# Fitting a nanobody to an acidic helical surface

This site poses a mixed chemical problem: its helices set acidic side chains, which need water or polar partners, beside hydrophobic ones that favor burial. The target is an HTH cro/C1-type domain-containing protein from Bacillota, and the binder is a nanobody. Every structure and outcome here reflects a prediction model's view of the interface, not a laboratory measurement.

Target sequence: MFDLDQYLEEQLKDPEFKKIHEENQEEYEAIRAEIAARCSQNVTQEELARRTGIRQSNISRIESGACSPRISTLQKIADALGMKLCIEFRKKSS

Starting nanobody: QVQLQESGGGLVQAGGSLRLSCAASGYVFPFKIYGWYRQAPGKEREFVAAINWKRRTKYADSVKGRFTISRDNAKNTVYLQMNSLKPEDTAVYYCAADWTRPHPYVYWGQGTQVTVSS

This is the structural model for those sequences.
């Protein structure tokens, strides 16, 4: 019987496939959280650019994954949205 | 509710081309990774291509140089350009999306039939 979860686990044993799945996981989650915060307040990329002094094109590139944001950039965005940027180092289970 | 919807399948002569599309709805953020998988009658589902949000790609050896995966994050859509099609490419093609690791959940489309006649 085909088991999709087992199939995907076997694919993740391939180092090249695993790299594509795991590459930049924390960056992806940070950008996803930034987009969610901006969208939940109905703030456009243009308006966020206005508030932060960051060029809209850079915000667009960050949100599309075309470039990586500096932590200082994320701090400016959080401030402009009235939010606090929190970063945690957690122990890995195992 | 996340839904993936494939389109662009059909019947094509060997040596021909098709472009598959997969649009995601119900989820407005870019998925971390999209994949294309295929299943021929009587065979197991097999990997075809994947692309992550930084647009790094991986292809199955059987399709390298003939197929190109791409994505449009603004439209939340992934594409598969299939060139130099062969009868052995005949299958139902499935789009998949995944955003978390080690998350076992993968969203799947219903599939689109690609038939390559000799």
């Amino acid at each position: 019987m085909f088991d999709l979860d087992q199939y995907l686990e076997e694919q993740l044993k391939d180092p090249e496939f695993k790299k594509i799945h795991e590459e930049n996981q924390e960056e992806y989650e940070a950008i996803r959280a930034e987009i969610a915060a901006r969208c939940s307040q109905n703030v456009t990329q243009e308006e966020l650019a206005r508030r932060t002094g960051i060029r809209q094109s850079n915000i667009s590139r960050i949100e599309s994954g075309a470039c990586s944001p500096r932590i200082s950039t994320l701090q400016k965005i959080a401030d402009a949205l009235g939010m606090k940027l929190c970063i945690e180092f957690r122990k890995k289970s195992s | 509710q996340v839904q993936l919807q494939e389109s662009g399948g059909g019947l094509v002569q060997a040596g021909g081309s098709l472009r598959l599309s997969c649009a995601a709805s119900g989820y407005v953020f870019p998925f971390k990774i999209y994949g294309w998988y295929r299943q021929a009658p009587g065979k197991e589902r097999e990997f075809v291509a994947a692309i992550n949000w930084k647009r790094r790609t991986k292809y199955a050896d059987s399709v390298k140089g003939r197929f190109t995966i791409s994505r449009d994050n603004a439209k939340n859509t992934v594409y598969l350009q299939m060139n130099s099609l062969k009868p052995e490419d005949t299958a139902v093609y499935y789009c998949a999306a995944d955003w978390t690791r080690p998350h076992p959940y993968v969203y799947w489309g219903q599939g689109t039939q690609v038939t390559v006649s000799s």

Numbering runs sequentially along each chain, not by an antibody scheme. All substitutions are in the binder, and each variant is built on and compared with the current lead, initially the starting nanobody.

## The binder's three CDR loops

Does p.Tyr27Gln with p.Pro104Tyr make a better, worse or equivalent binder? Tyr27 in CDR1 hydrogen-bonds to target Arg32, while Pro104 in CDR3 grazes target Asp5 and Leu8.

Equivalent, by prediction, so neither substitution is kept. Gln27 finds no steady partner, whereas Tyr104 rests against target Leu8 and Leu12. The gain and loss may cancel.

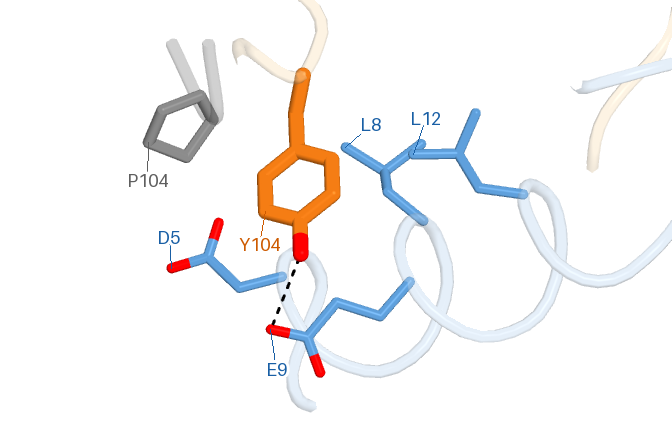
The p.Pro104Tyr site with target Asp5, Leu8, Glu9 and Leu12, showing the old side chain in gray, the new in orange and the target in blue. Only one of the repeated predictions is pictured each time, with dashes for its possible hydrogen bonds; the discussion ignores those that don't recur across predictions.

Is it true that p.Lys54His strengthens predicted binding? Lys54 in CDR2 forms a salt bridge with target Glu27 and hydrogen-bonds to target Ser68 and the Gly65 backbone.

True: predicted binding improves, and this variant becomes the current lead. His54 hydrogen-bonds to target Glu27 and the Gly65 backbone and lies against Asn24 and Glu27. A compact polar ring may suit this spot by combining hydrogen bonding with close packing.

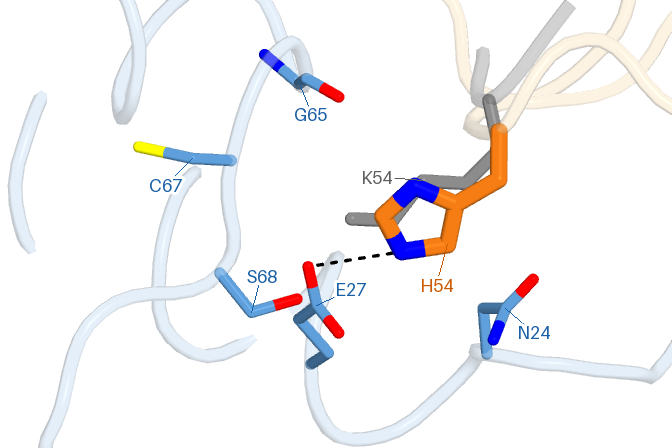
The p.Lys54His site with target Asn24, Glu27, Gly65 and Ser68.

Is binding up, down or flat after p.Phe29Ser with p.Ile51Met? Phe29 in CDR1 covers target Arg32, Ile35 and Ala36; Ile51 in CDR2 only brushes target Ile20.

Sharply down in the prediction, which cannot place the binder reliably. Losing the ring over a largely nonpolar patch is a plausible cause, although Met51 may contribute.

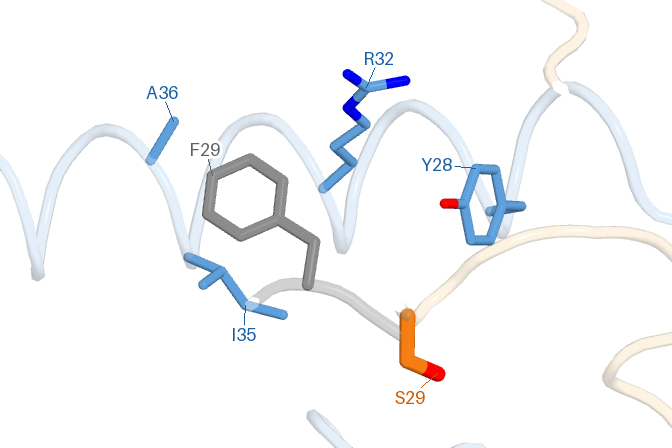
The p.Phe29Ser site, laid onto the earlier pose, with target Tyr28, Arg32, Ile35 and Ala36.

What does p.Ile33Tyr with p.Ala50Ser mean for binding? Ile33 in CDR1 sits against target Ile20 and His21, and Ala50 in CDR2 just reaches target Ile20.

Greatly reduced binding is predicted, with no dependable docking arrangement. Both substitutions add size and a hydroxyl near a hydrophobic target residue, so either could bring crowding or an unpaired polar group.

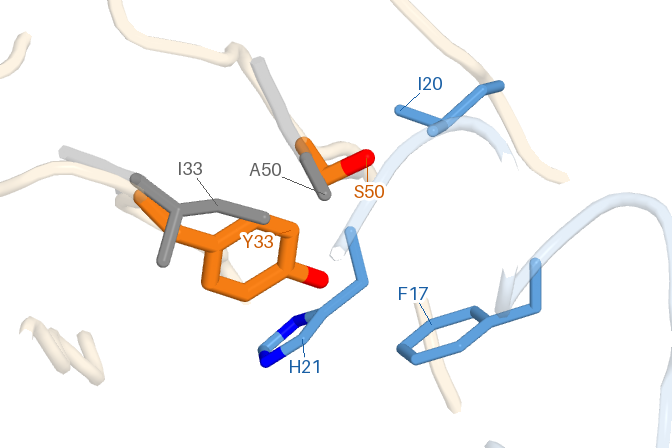
The p.Ile33Tyr and p.Ala50Ser sites with target Phe17, Ile20 and His21.

## CDR2 and the neighboring CDR3 contacts

Is the binder better, worse or equivalent with p.Trp53Phe and p.Tyr105Gln? Trp53 in CDR2 contacts target Tyr28, Ile31 and Glu63 through Gly65. Tyr105 in CDR3 leans on and hydrogen-bonds to target His21.

Better, as modelled, and both substitutions join His54 in the current lead. Phe53 keeps those contacts except Glu63, while Gln105 has no lasting partner. Binder Lys32 gains hydrogen bonds involving the backbone, pairing with target Glu23 and Tyr28. The loops may seat more comfortably, but neither substitution can be credited alone.

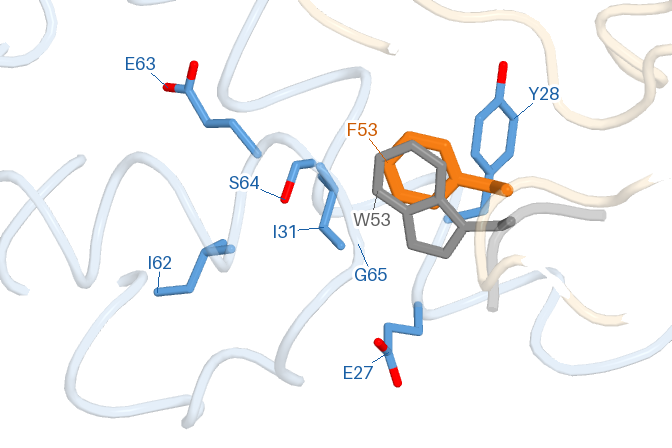
The p.Trp53Phe site with target Tyr28, Ile31, Glu63, Ser64 and Gly65.

True or false: do p.Asn52Leu and p.Trp99Arg strengthen binding? Asn52 in CDR2 touches target Ile20 and hydrogen-bonds to its backbone and to Glu23. Trp99 in CDR3 lies against target Arg32.

False; predicted binding gets much weaker. Leu52 contacts target Phe17, Ile20 and His21 but cannot replace the side-chain hydrogen bonds. Arg99 makes only glancing contacts and brings positive charge near target Arg32. Either change could be responsible.

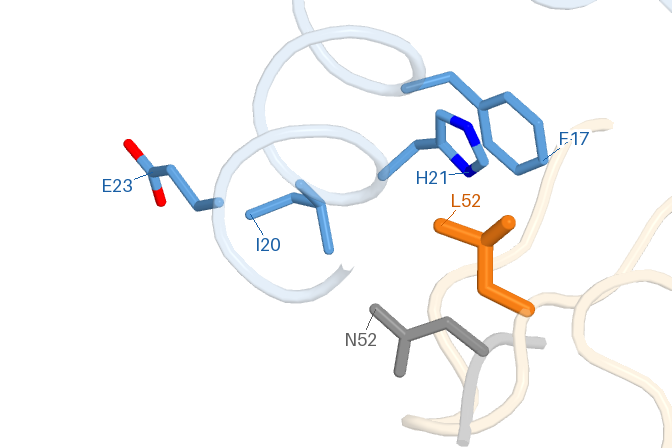
The p.Asn52Leu site with target Phe17, Ile20, His21 and Glu23.

Up, down or flat: where does p.Phe53His take binding? Phe53 nestles among target Tyr28, Ile31, Ser64 and Gly65.

Far down, according to the prediction. His53 hydrogen-bonds to target Glu27 and touches Asn24 and Tyr28, but leaves Ile31, Ser64 and Gly65. The new bond apparently cannot repay the lost nonpolar coverage.

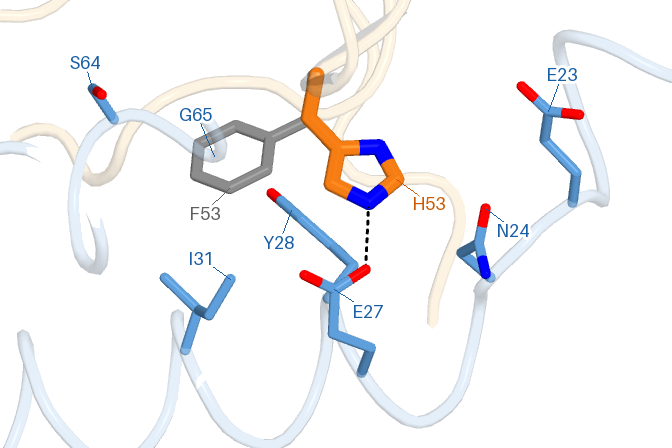
The p.Phe53His site with target Asn24, Glu27, Tyr28 and Ile31.

What is the consequence of p.Arg101Tyr with p.Val106Thr, both in CDR3? Arg101 salt-bridges to target Glu26, lies along Gln25 and Glu29, and makes a backbone hydrogen bond with Arg32. Val106 rests on target Leu8.

Reduced binding is expected. Tyr101 only skims target Glu29, and Thr106 hardly meets Leu8. A charge pair and a hydrophobic contact fade together, so the cost may be shared.

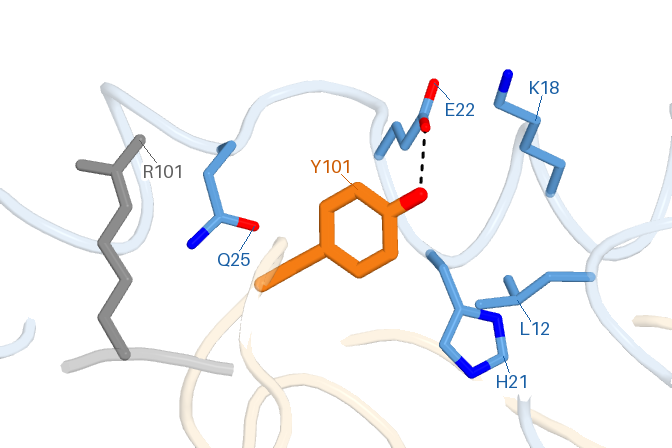
The p.Arg101Tyr site, with the old binder laid onto the new pose, and target Lys18, His21, Glu22 and Gln25.

Does p.Arg56Val give a better, worse or equivalent binder? Arg56 in CDR2 lies across target Ile20 and salt-bridges to Glu23, but also sits near the positive Lys19.

Worse, by prediction. Val56 scarcely reaches target Ile20 or Glu23, and binder Asn52 loses its hydrogen bond to that glutamate. Arginine's reach and salt bridge seem to outweigh any repulsion.

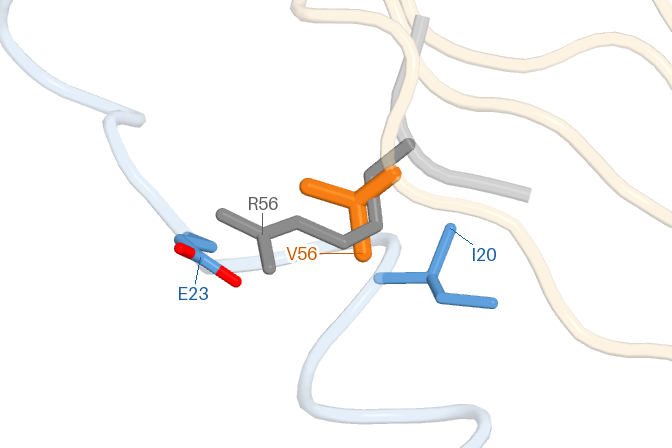
The p.Arg56Val site with target Ile20 and Glu23.

## Around the target's Tyr28

Is it true that p.Tyr27Phe with p.Phe53Leu strengthens binding? In the current lead, Tyr27 has no steady partner, while Phe53 contacts target Tyr28, Ile31, Ser64 and Gly65.

False; computed binding weakens greatly. Phe27 also stays unengaged, and Leu53 retains only target Tyr28 and Gly65. As with histidine, contact with Ile31 and Ser64 disappears, suggesting that a broad nonpolar ring fits best, though an effect of Phe27 cannot be excluded.

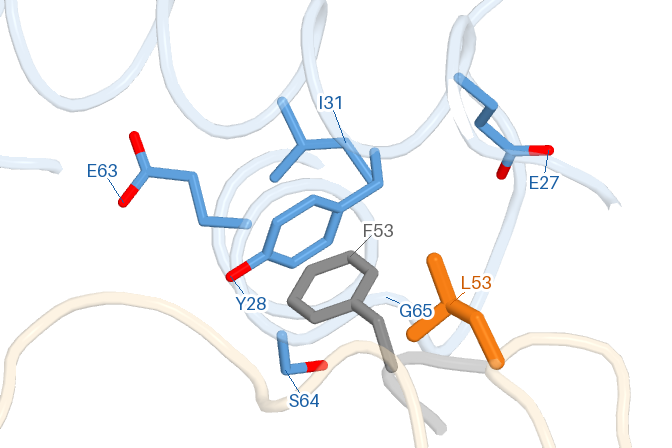
The p.Phe53Leu site with target Tyr28, Ile31, Ser64 and Gly65.

Does binding go up, go down or stay flat after p.Phe31Tyr? Phe31 in CDR1 makes only marginal contact with target Tyr28.

Down, in the model. Tyr31 makes the same marginal contact, and the small shifts in framework contacts offer no clear explanation.

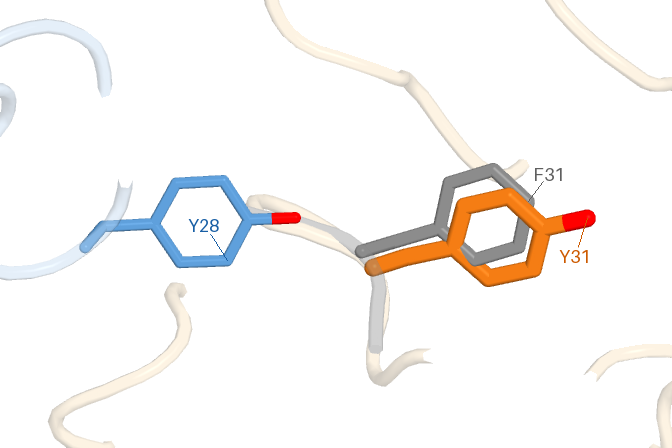
The p.Phe31Tyr site with target Tyr28.

How does p.His54Ser affect binding? His54 lies against target Asn24 and Glu27 and hydrogen-bonds to the latter.

Predicted binding is greatly reduced. Ser54 hydrogen-bonds to target Asn24 but gives up the packing and the link to Glu27. Lysine and histidine both engage that glutamate, and serine is probably too short.

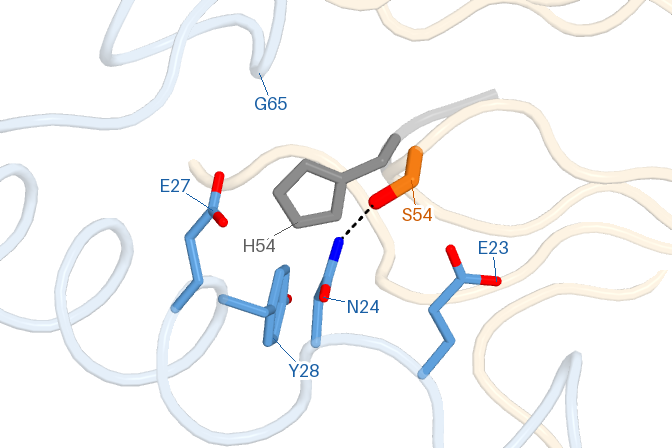
The p.His54Ser site with target Asn24, Glu27 and Tyr28.

## The target's polar stretch from Asp14 to Arg32

Better, worse or equivalent: what do p.Lys32Ala and p.Arg101Gly produce? Lys32 in CDR1 hydrogen-bonds to target Gln25 and the His21 and Glu23 backbones, and meets Tyr28 through packing and a backbone hydrogen bond. Arg101 engages target Gln25, Glu26, Glu29 and Arg32.

A far worse binder is predicted, docked in a different way. Ala32 holds no steady contact and Gly101 only grazes target Arg32. Removing both long, positive side chains probably releases the loops from this acidic stretch.

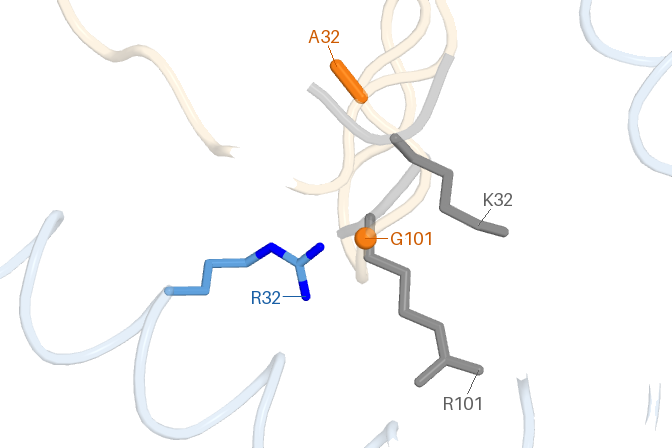
The p.Lys32Ala and p.Arg101Gly sites, with the old binder laid onto the new pose, and target Arg32.

Is it true or false that p.His54Ile with p.Trp99Glu improves binding? His54 engages target Asn24 and Glu27, while Trp99 leans on target Arg32.

False; predicted binding falls steeply, and no reliable complex emerges. Isoleucine's side chain cannot hydrogen-bond to target Glu27, and glutamate replaces a broad ring with negative charge facing an acidic target. Either could be costly.

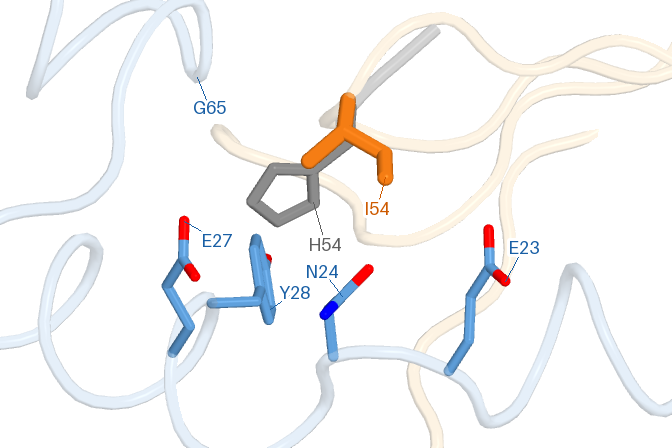
The p.His54Ile site, laid onto the earlier pose, with target Asn24, Glu27 and Tyr28.

Is binding up, down or flat with p.Lys32Tyr? Lys32 ties together target His21, Glu23, Gln25 and Tyr28.

Far down, as computed. The binder adopts another orientation, leaving Tyr32 without a steady partner. A rigid ring, like a short alanine, presumably cannot imitate a flexible lysine that donates several hydrogen bonds.

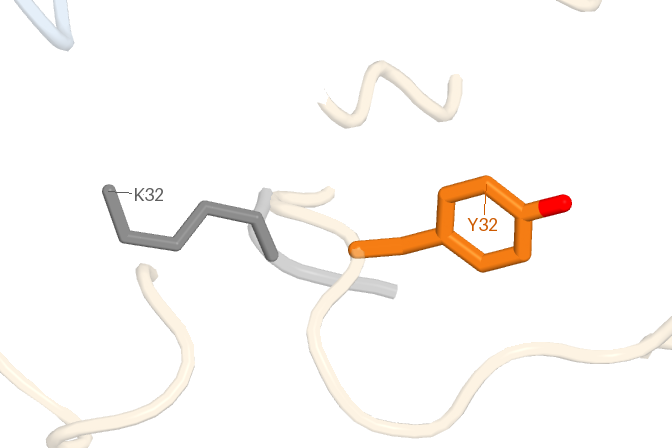
The p.Lys32Tyr site, with the old binder laid onto the new pose and no target residue close enough to draw.

What follows from p.Phe31Trp with p.Lys58Tyr? Phe31 brushes target Tyr28, and Lys58 in CDR2 forms salt bridges with target Asp14 and Glu16.

Greatly reduced binding is predicted. Trp31 remains peripheral, while Tyr58 hydrogen-bonds to target Asp14 and touches Phe17 and Ile20. The lost salt bridges may matter, but tyrosine at position 31 is unfavorable by itself, so tryptophan may share the blame.

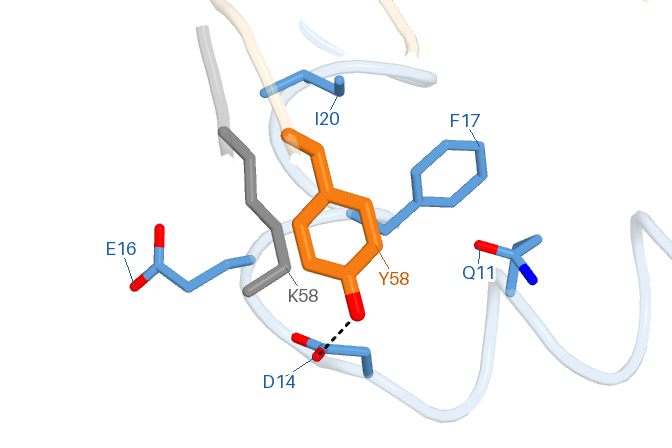
The p.Lys58Tyr site with target Asp14, Glu16, Phe17 and Ile20.

Does p.Arg101Gly alone make a better, worse or equivalent binder? Arg101 pairs with target Glu26 and also contacts Gln25, Glu29 and Arg32.

Worse, by prediction. Gly101 keeps no steady contact, suggesting that arginine's charge and reach both help. The drop is milder than when p.Lys32Ala accompanies it, which implicates Lys32 in that larger loss.

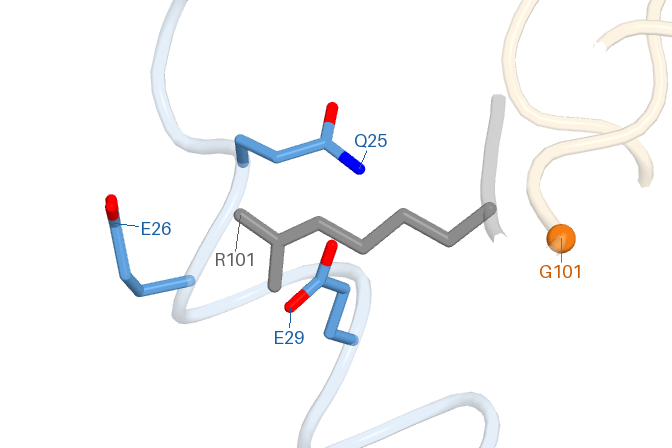
The p.Arg101Gly site with target Gln25, Glu26 and Glu29.

## What the target asks of a binder

The best design overall carries p.Trp53Phe, p.Lys54His and p.Tyr105Gln. It is predicted to bind far better than the starting nanobody, with a confidently modelled interface.

Final nanobody: QVQLQESGGGLVQAGGSLRLSCAASGYVFPFKIYGWYRQAPGKEREFVAAINFHRRTKYADSVKGRFTISRDNAKNTVYLQMNSLKPEDTAVYYCAADWTRPHPQVYWGQGTQVTVSS

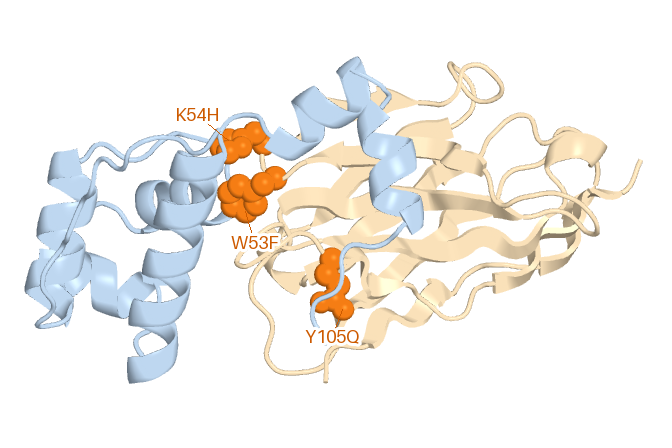
The whole final complex, with the target in pale blue, the binder in pale orange and side chains that differ from the start as orange spheres.

The predictions favor positive, far-reaching side chains along the target's acidic stretch: binder Lys32 at its cluster of hydrogen-bond acceptors, Arg56 at Glu23, Arg101 at Glu26 and probably Lys58 at Asp14 and Glu16. They also favor a nonpolar aromatic ring at binder position 53, against target Tyr28 and Ile31, with a histidine at 54 to engage target Glu27.

Binder Phe29, Ile33, Trp99 and Val106 supply further packing and Asn52 supplies hydrogen bonds, though these positions change only in paired substitutions, so their individual worth is uncertain. Binder Phe31 is best retained despite its slight contact.

The predictions argue against shortening or neutralizing those positive side chains, putting histidine at 53 or serine at 54, and trading an established polar network for extra bulk.